# Fitting a minibinder to a charged face of an Spx/MgsR regulator

How do you grip a surface that is already comfortable in water? This site, on an Spx/MgsR family transcriptional regulator from Gammaproteobacteria, mixes arginines and aspartates with small polar side chains. A binder has to pay for stripping water from these groups by offering them suitable partners.

Our binder has 94 residues, and each round tests substitutions in it against the best version so far, the working design. All structures and binding effects are computed rather than measured, and may be mistaken.

Target sequence: MTITLYGISNCDTVRKARRWLDDEGIDYRFHDFRQDGLEEALVKKWLSSQDWDKVINRRSTSWKALSVQERESMDAQKAAAAALASPTLIKRPVLESEGVLAFGFSESRYAALLK

Starting binder: ELTIKELAEEGLKYYYEIGEKQKENDENYEKNKKKNNYPDEEFEKAFKYAKKLEKYLKKYFGEDYEEESESSDDILIALADNKELYEKLLELEK

This is the structural model for those sequences.
């Protein structure tokens, strides 16, 4: 079973998730959106299985930098385009494994999903 | 007191240092199976500057701004990837 953690290596929430996984002795592959890229197919896959507001971080500065029209008219197709143009809109980290897809980090949620 | 430009430059300096150190850690991890040596000090310094920039973010976004971001470094992440936002934030000095 391969566990993949997606994010941005400079991100605090990604640091917290990686430290927790390391401390728990859980092996994972890290995928950096900037260094390793972000493919359209992957983003569309996530948005086909998750409501867009679970994928897009509406609390982020990147979200606030969108126009009011962009924010108010957001839907799954527009969310895919927005995330590909600005990957920092994606809730980080993304935890993906067989039967698992989660956005954002909390210790209790990761323990429930991975223990 | 530092200007917006100075705050952004210092914050982004530590933000990019974090990226370089994490890249090195990831390369070493694959070879040695050694736990990542997280650059906590650089994160703390980046957070300091991000926090000081927060009040200018409030001025720029006005009533639409909500300070409930998921991480202390959120503004630096946005400024690194959004040149238009960065330039507009700097305009607040004038």
């Amino acid at each position: 079973m391969t566990i993949t953690l997606y994010g941005i290596s400079n991100c605090d929430t990604v640091r917290k998730a990686r430290r927790w996984l390391d401390d728990e002795g859980i092996d994972y592959r890290f995928h950096d959106f900037r260094q390793d890229g972000l493919e359209e197919a992957l983003v569309k896959k996530w948005l086909s299985s998750q409501d867009w507001d679970k994928v897009i971080n509406r609390r982020s500065t990147s979200w606030k930098a969108l126009s009011v029209q962009e924010r108010e008219s957001m839907d799954a197709q527009k969310a895919a385009a927005a995330a590909l143009a600005s990957p920092t809109l994606i809730k980080r980290p993304v935890l993906e494994s067989e039967g698992v897809l989660a956005f954002g980090f909390s210790e209790s949620r990761y323990a429930a999903l991975l223990k | 007191e530092l200007t917006i430009k100075e705050l952004a430059e210092e914050g982004l300096k530590y933000y990019y240092e974090i990226g370089e150190k994490q890249k090195e850690n990831d390369e070493n991890y694959e070879k040695n199976k050694k736990k990542n040596n997280y650059p906590d000090e650089e994160f703390e310094k980046a957070f300091k500057y991000a926090k000081k920039l927060e009040k200018y973010l409030k001025k720029y976004f006005g009533e639409d701004y909500e300070e409930e971001s998921e991480s202390s470094d959120d503004i630096l992440i946005a400024l690194a990837d959004n040149k238009e936002l960065y330039e507009k934030l700097l305009e607040l000095e004038k």

## Round 1

Phe61Gly and Ala78Ser come together. Phe61 lies against target Thr61, Lys64 and Ala65, and Ala78 against Thr61. With this pair, predicted association deteriorates. Ser78 adds hydrogen bonds to target Ser62, but Gly61 makes no lasting contact. Losing the ring and putting flexible glycine in a helix probably outweigh that gain.

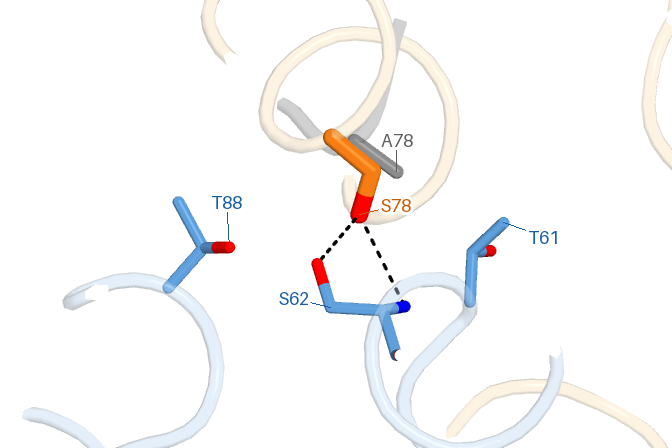
Ala78Ser near target Thr61, Ser62 and Thr88, with the old side chain gray, the new one orange and the target blue. Only one of the repeated predictions is pictured each time, with dashes for its possible hydrogen bonds; some don't hold up in repeat predictions, and the text doesn't count them.

## Round 2

Tyr65Trp changes a loop residue resting on target Lys64, and Leu85Gln one that grazes Thr61 and Ala65. Introduce both and you get a decline in predicted binding. Trp65 reaches target Thr61 as well as Lys64, and Gln85 meets Ala65, so the contacts don't explain the drop.

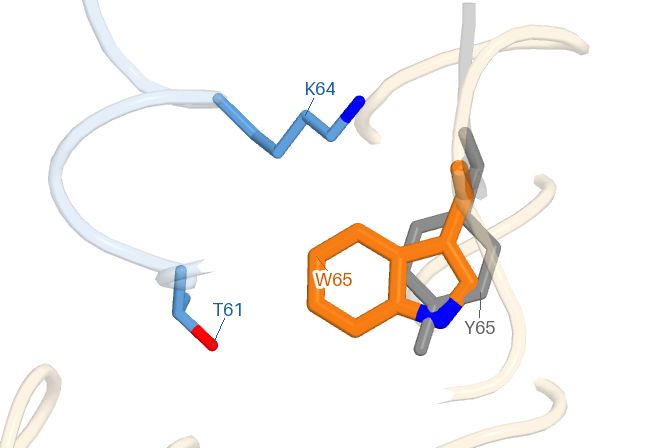
Tyr65Trp beside target Thr61 and Lys64.

## Round 3

Ser71Asp replaces a loop serine that only brushes target Thr13. In silico, affinity improves, and this becomes the working design. Asp71 sits against target Cys11, hydrogen-bonds to the backbone and side chain of Thr13, and forms a salt bridge with Arg92. A short carboxylate seems well suited to this cluster of hydrogen-bond donors.

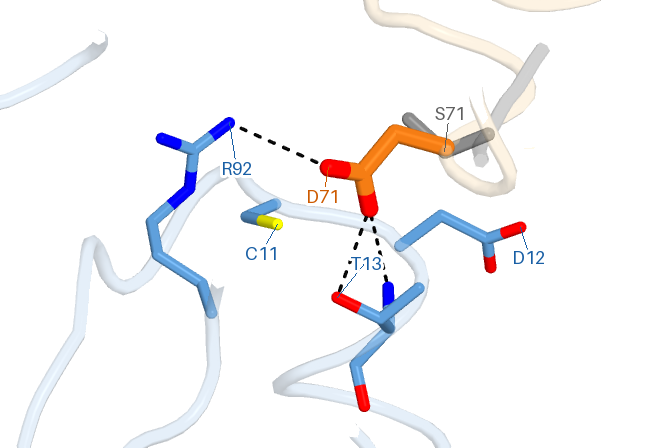
Ser71Asp among target Cys11, Asp12, Thr13 and Arg92.

## Round 4

Next come Phe47Trp and Leu85Ile. Phe47 rests on target Asp12, while Leu85 skims Thr61 and Ala65. The computed outcome is negative for binding. Ile85 meets target Ala65, but Trp47 loses steady contact, and binder Asp64 loses its salt bridge to target Arg71. The larger ring may fit poorly, though either substitution could be responsible.

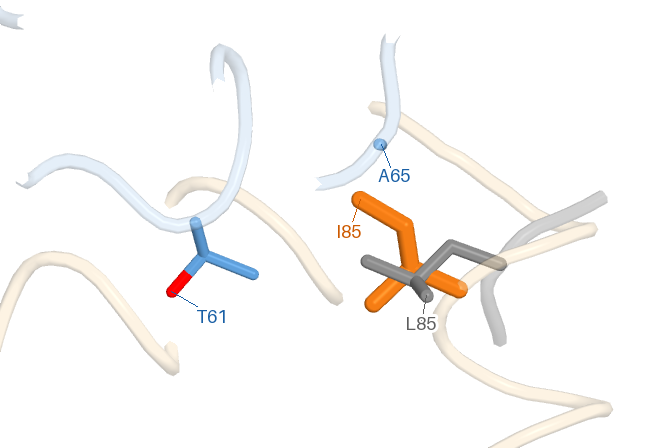
Leu85Ile next to target Thr61 and Ala65.

## Round 5

Asn36Arg alters a loop residue at the fringe of target Arg18, Asp22 and Tyr28, while Ile77Val trims one lying on Cys11 and Thr88. The variant is predicted to bind about as before and is not kept. Arg36 pairs with target Asp22 but approaches Arg18, so attraction and repulsion may cancel. Val77 retains the isoleucine's packing partners.

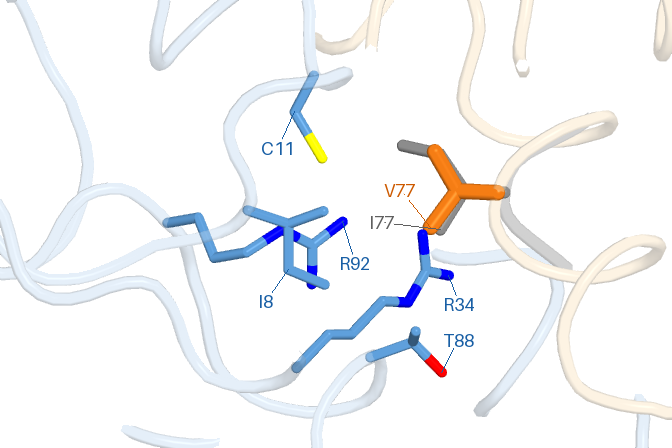
Ile77Val with target Cys11, Arg34, Thr88 and Arg92.

## Round 6

Ser69Ile changes a loop serine lightly touching target Asn57, Arg59 and Ser60. Modelled association deteriorates. Ile69 finds no real packing, binder Asp71 loses its backbone hydrogen bond to target Thr13, and binder Asp64 leaves target Arg71. A branched, greasy side chain probably disturbs this polar loop.

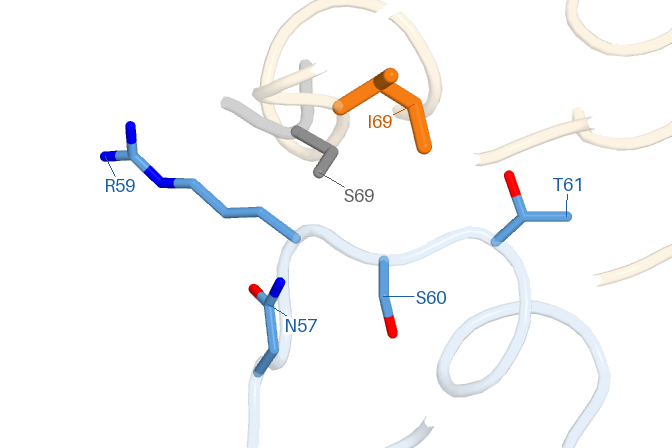
Ser69Ile near target Asn57, Arg59, Ser60 and Thr61.

## Round 7

Asp71Gly removes the side chain engaging target Cys11, Thr13 and Arg92, and Leu85Phe enlarges a residue grazing Thr61 and Ala65. You get no real shift in predicted binding, so Asp71 stays. Gly71 has no steady partner, while Phe85 settles on target Thr61. That packing may offset the loss, but the pair cannot establish it.

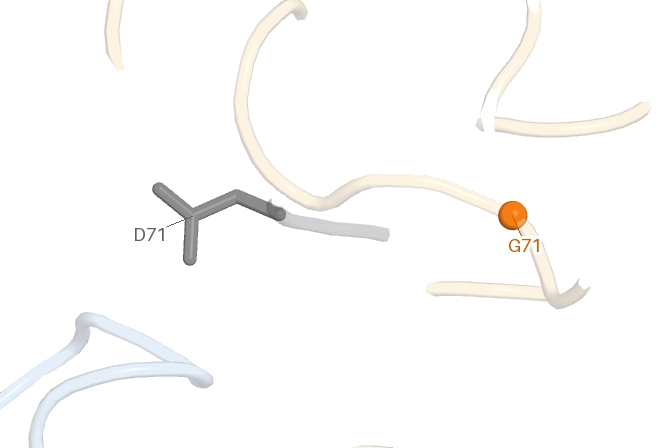
Asp71Gly, with the old binder overlaid on the new pose and no target residue close enough to draw.

## Round 8

Tyr65Phe takes the hydroxyl off the ring on target Lys64, and Ser69Ile again replaces the serine near Arg59. In silico, affinity falls below the working design's. Phe65 still lies on target Lys64, while binder Asp64 and Asp71 lose the same interactions as in round 6. That makes Ile69 the likelier cause.

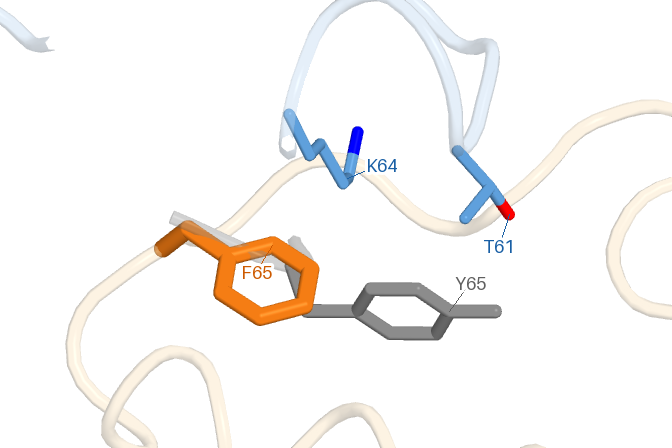
Tyr65Phe beside target Thr61 and Lys64.

## Round 9

Tyr15Asn and Gly19Ser both sit in the first helix. Tyr15 lies on target Asn10 and hydrogen-bonds to Arg34, while Gly19 skims Ser9 and Asn10. The computed outcome is strongly negative for binding. Both new side chains hydrogen-bond to target Asn10, but the link to Arg34 disappears. Tyrosine's reach may be missed, or serine may crowd a spot that suits glycine.

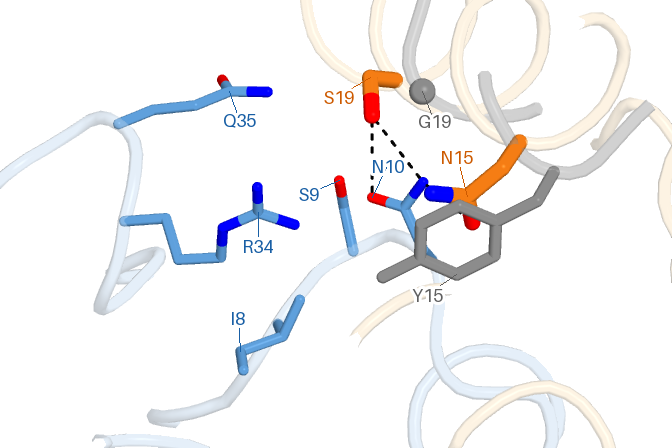
Tyr15Asn and Gly19Ser around target Ser9, Asn10 and Arg34.

## Round 10

Glu24Lys changes a residue with no steady target contact, and Ser72Pro replaces a loop serine hydrogen-bonded to target Asp12. The binder is predicted to hold more tightly, and both carry forward. Lys24 also stays clear of the target. Pro72 rests on target Asp12, and binder Glu67 now lies along Arg59. Proline may stiffen the loop in a useful shape, though neither substitution is tested alone.

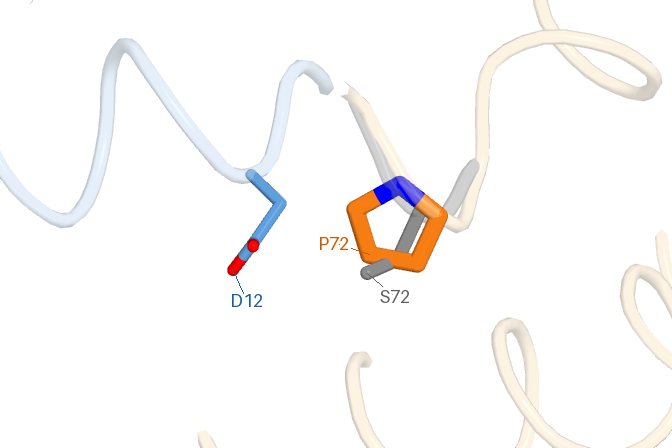
Ser72Pro against target Asp12.

## Round 11

Glu70Gln and Asp81Asn neutralize acids that pair with target Arg59 and Arg34, respectively. Predicted association deteriorates. Gln70 makes only glancing contact, and Asn81 rests on target Thr88. Both salt bridges are gone, suggesting that charge matters at one or both positions.

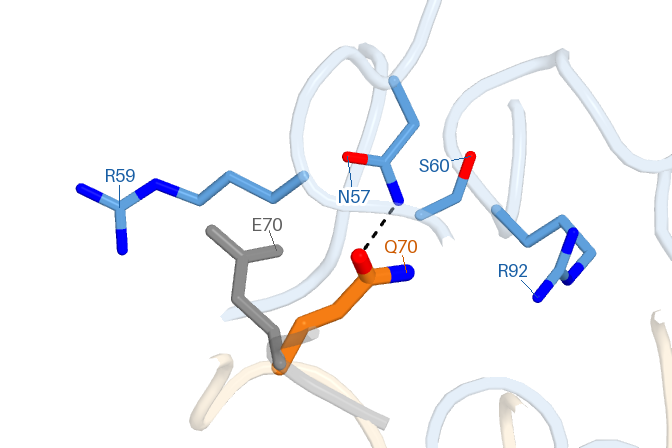
Glu70Gln near target Asn57, Arg59, Ser60 and Arg92.

## Round 12

Asn28Glu, at a position without steady target contact, accompanies Asn36Arg, at the edge of target Arg18, Asp22 and Tyr28. You get an improvement in predicted binding and a new working design. Arg36 again pairs with target Asp22 close to Arg18, while Glu28 finds no partner. Since Arg36 was part of a neutral pair in round 5, the gain may depend on Glu28's charge or the changed background.

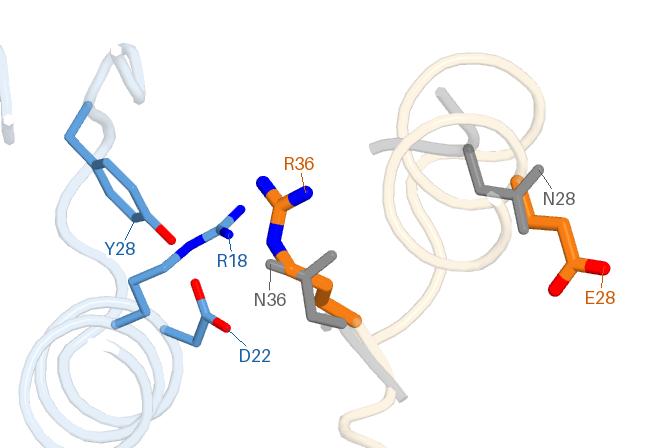
Asn36Arg and Asn28Glu, with target Arg18, Asp22 and Tyr28.

## Round 13

Phe43Tyr adds a hydroxyl to the ring covering target Asn10, Cys11, Asp12 and Arg15. In silico, affinity is on par with the working design, which keeps Phe43. Tyr43 retains most of the packing and hydrogen-bonds to the target backbone at Ser9 and Cys11. Those bonds may only repay the cost of dehydrating the hydroxyl.

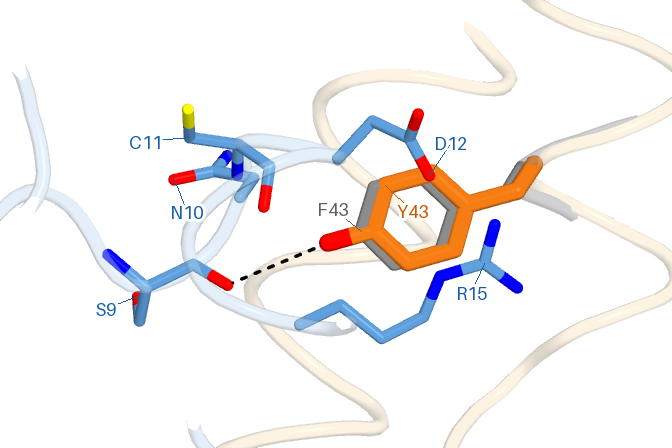
Phe43Tyr among target Ser9, Asn10, Cys11, Asp12 and Arg15.

## Round 14

Phe61Tyr modifies the ring on target Lys64 and Ala65, while Leu85Ile reshapes a residue brushing Thr61. The computed outcome is negative for binding. Ile85 gains packing on target Thr61 and Ala65, but Tyr61 only grazes Lys64. As in round 1, losing the phenylalanine's fit is a plausible cause, though Ile85 may contribute.

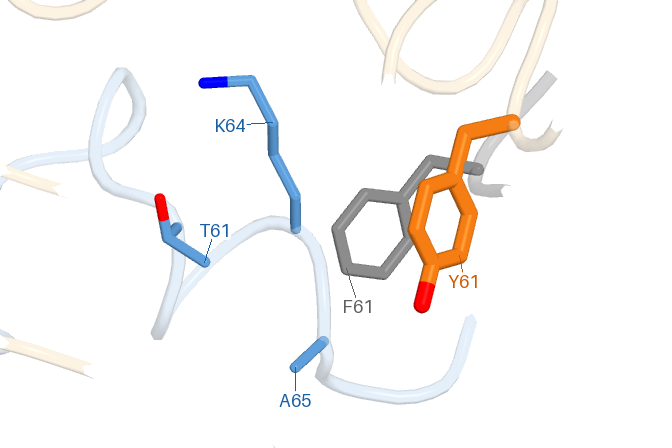
Phe61Tyr near target Thr61, Lys64 and Ala65.

## Round 15

Gln22Leu changes a residue on target Ser9. Asp74Thr replaces one that touches target Ser60 and hydrogen-bonds to the backbone and side chain of Thr61. The binder is predicted to hold far more loosely. Leu22 keeps its contact, but Thr74 loses the hydrogen bonds, making the missing carboxylate the leading suspect.

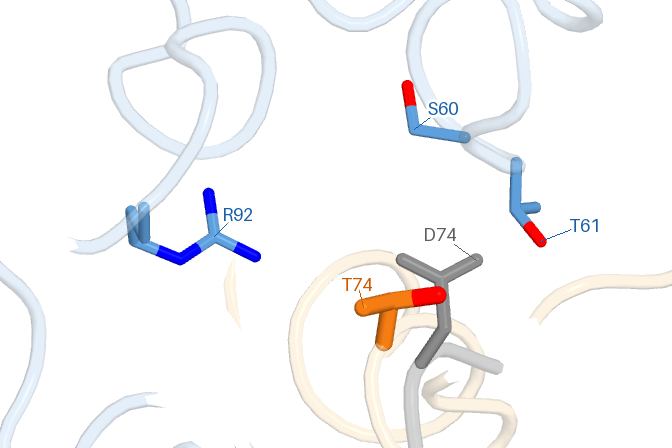
Asp74Thr near target Ser60, Thr61 and Arg92.

## Round 16

Glu67Lys reverses the charge of a loop residue that salt-bridges target Arg59 and makes a backbone hydrogen bond with Lys64. Predicted association deteriorates sharply. No reliable bound arrangement emerges, so the new contacts are unknown. Repulsion from target Arg59 is a reasonable guess.

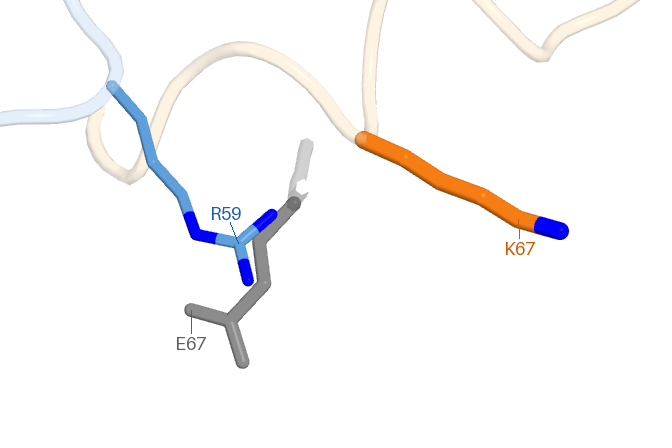
Glu67Lys with target Arg59.

## Round 17

Glu67Gly removes that same partner of target Arg59, and Ser69Ile replaces the serine skimming Arg59 and Ser60. You get a decline in predicted binding. Gly67 makes no lasting contact, Ile69 only brushes target Thr61, and binder Glu68 loses its backbone hydrogen bond to Arg59. Both substitutions may unsettle the loop.

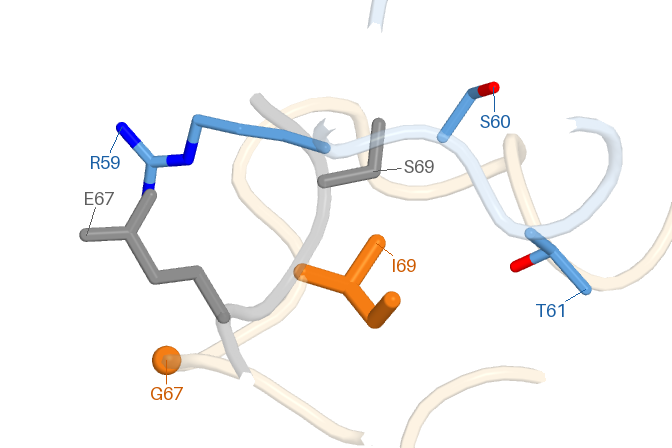
Glu67Gly and Ser69Ile near target Arg59, Ser60 and Thr61.

## Round 18

Phe47Arg replaces the ring on target Asp12, and Glu67Gly again removes the acid at Arg59. In silico, affinity falls far below the working design's. Arg47 forms a salt bridge with target Asp12 but lands near Arg15 and Lys16. That repulsion probably compounds the loss of Glu67's salt bridge.

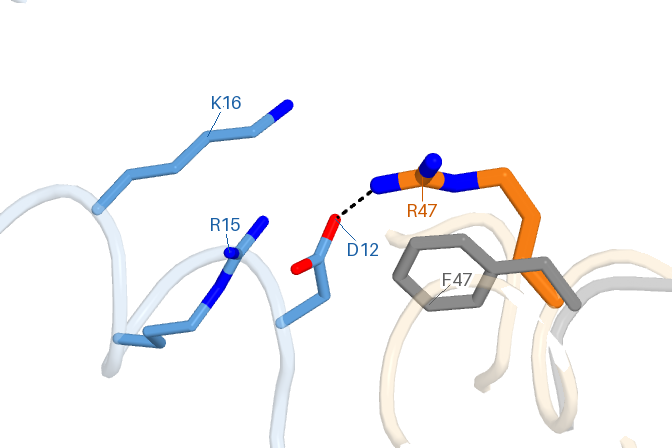
Phe47Arg among target Asp12, Arg15 and Lys16.

## What this target wants

The best design comes from round 12 and carries Glu24Lys, Asn28Glu, Asn36Arg, Ser71Asp and Ser72Pro. Its modelled interface is confident, and it is predicted to bind far better than the start.

Final binder: ELTIKELAEEGLKYYYEIGEKQKKNDEEYEKNKKKRNYPDEEFEKAFKYAKKLEKYLKKYFGEDYEEESEDPDDILIALADNKELYEKLLELEK

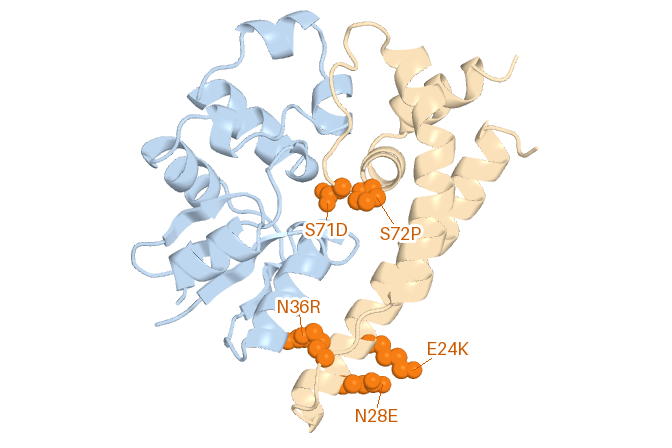
The final complex, with the target pale blue, the binder pale orange and side chains that differ from the start as orange spheres.

The predictions favor acids facing the target's arginines: binder Glu67 at Arg59, Asp71 at Arg92 and Thr13, and probably Asp81 at Arg34. Binder Asp74 appears valuable for its hydrogen bonds to target Thr61. Binder Asp26, Asp40 and Asp64 also pair with arginines, but are never varied.

Between these charges, the models favor rings that fit: binder Tyr15 on target Asn10, Phe47 on Asp12, and Phe61 on Lys64 and Ala65, although that evidence comes from paired substitutions. Binder position 43 accepts phenylalanine or tyrosine. Pro72 and Arg36, the latter facing target Asp22, each belong to a favorable pair.

The predictions argue against lysine at binder position 67, isoleucine at 69 and, less directly, arginine at 47. They also caution against trading a well-seated ring for new polar contacts, since a salt bridge or hydrogen bond may not repay what it displaces.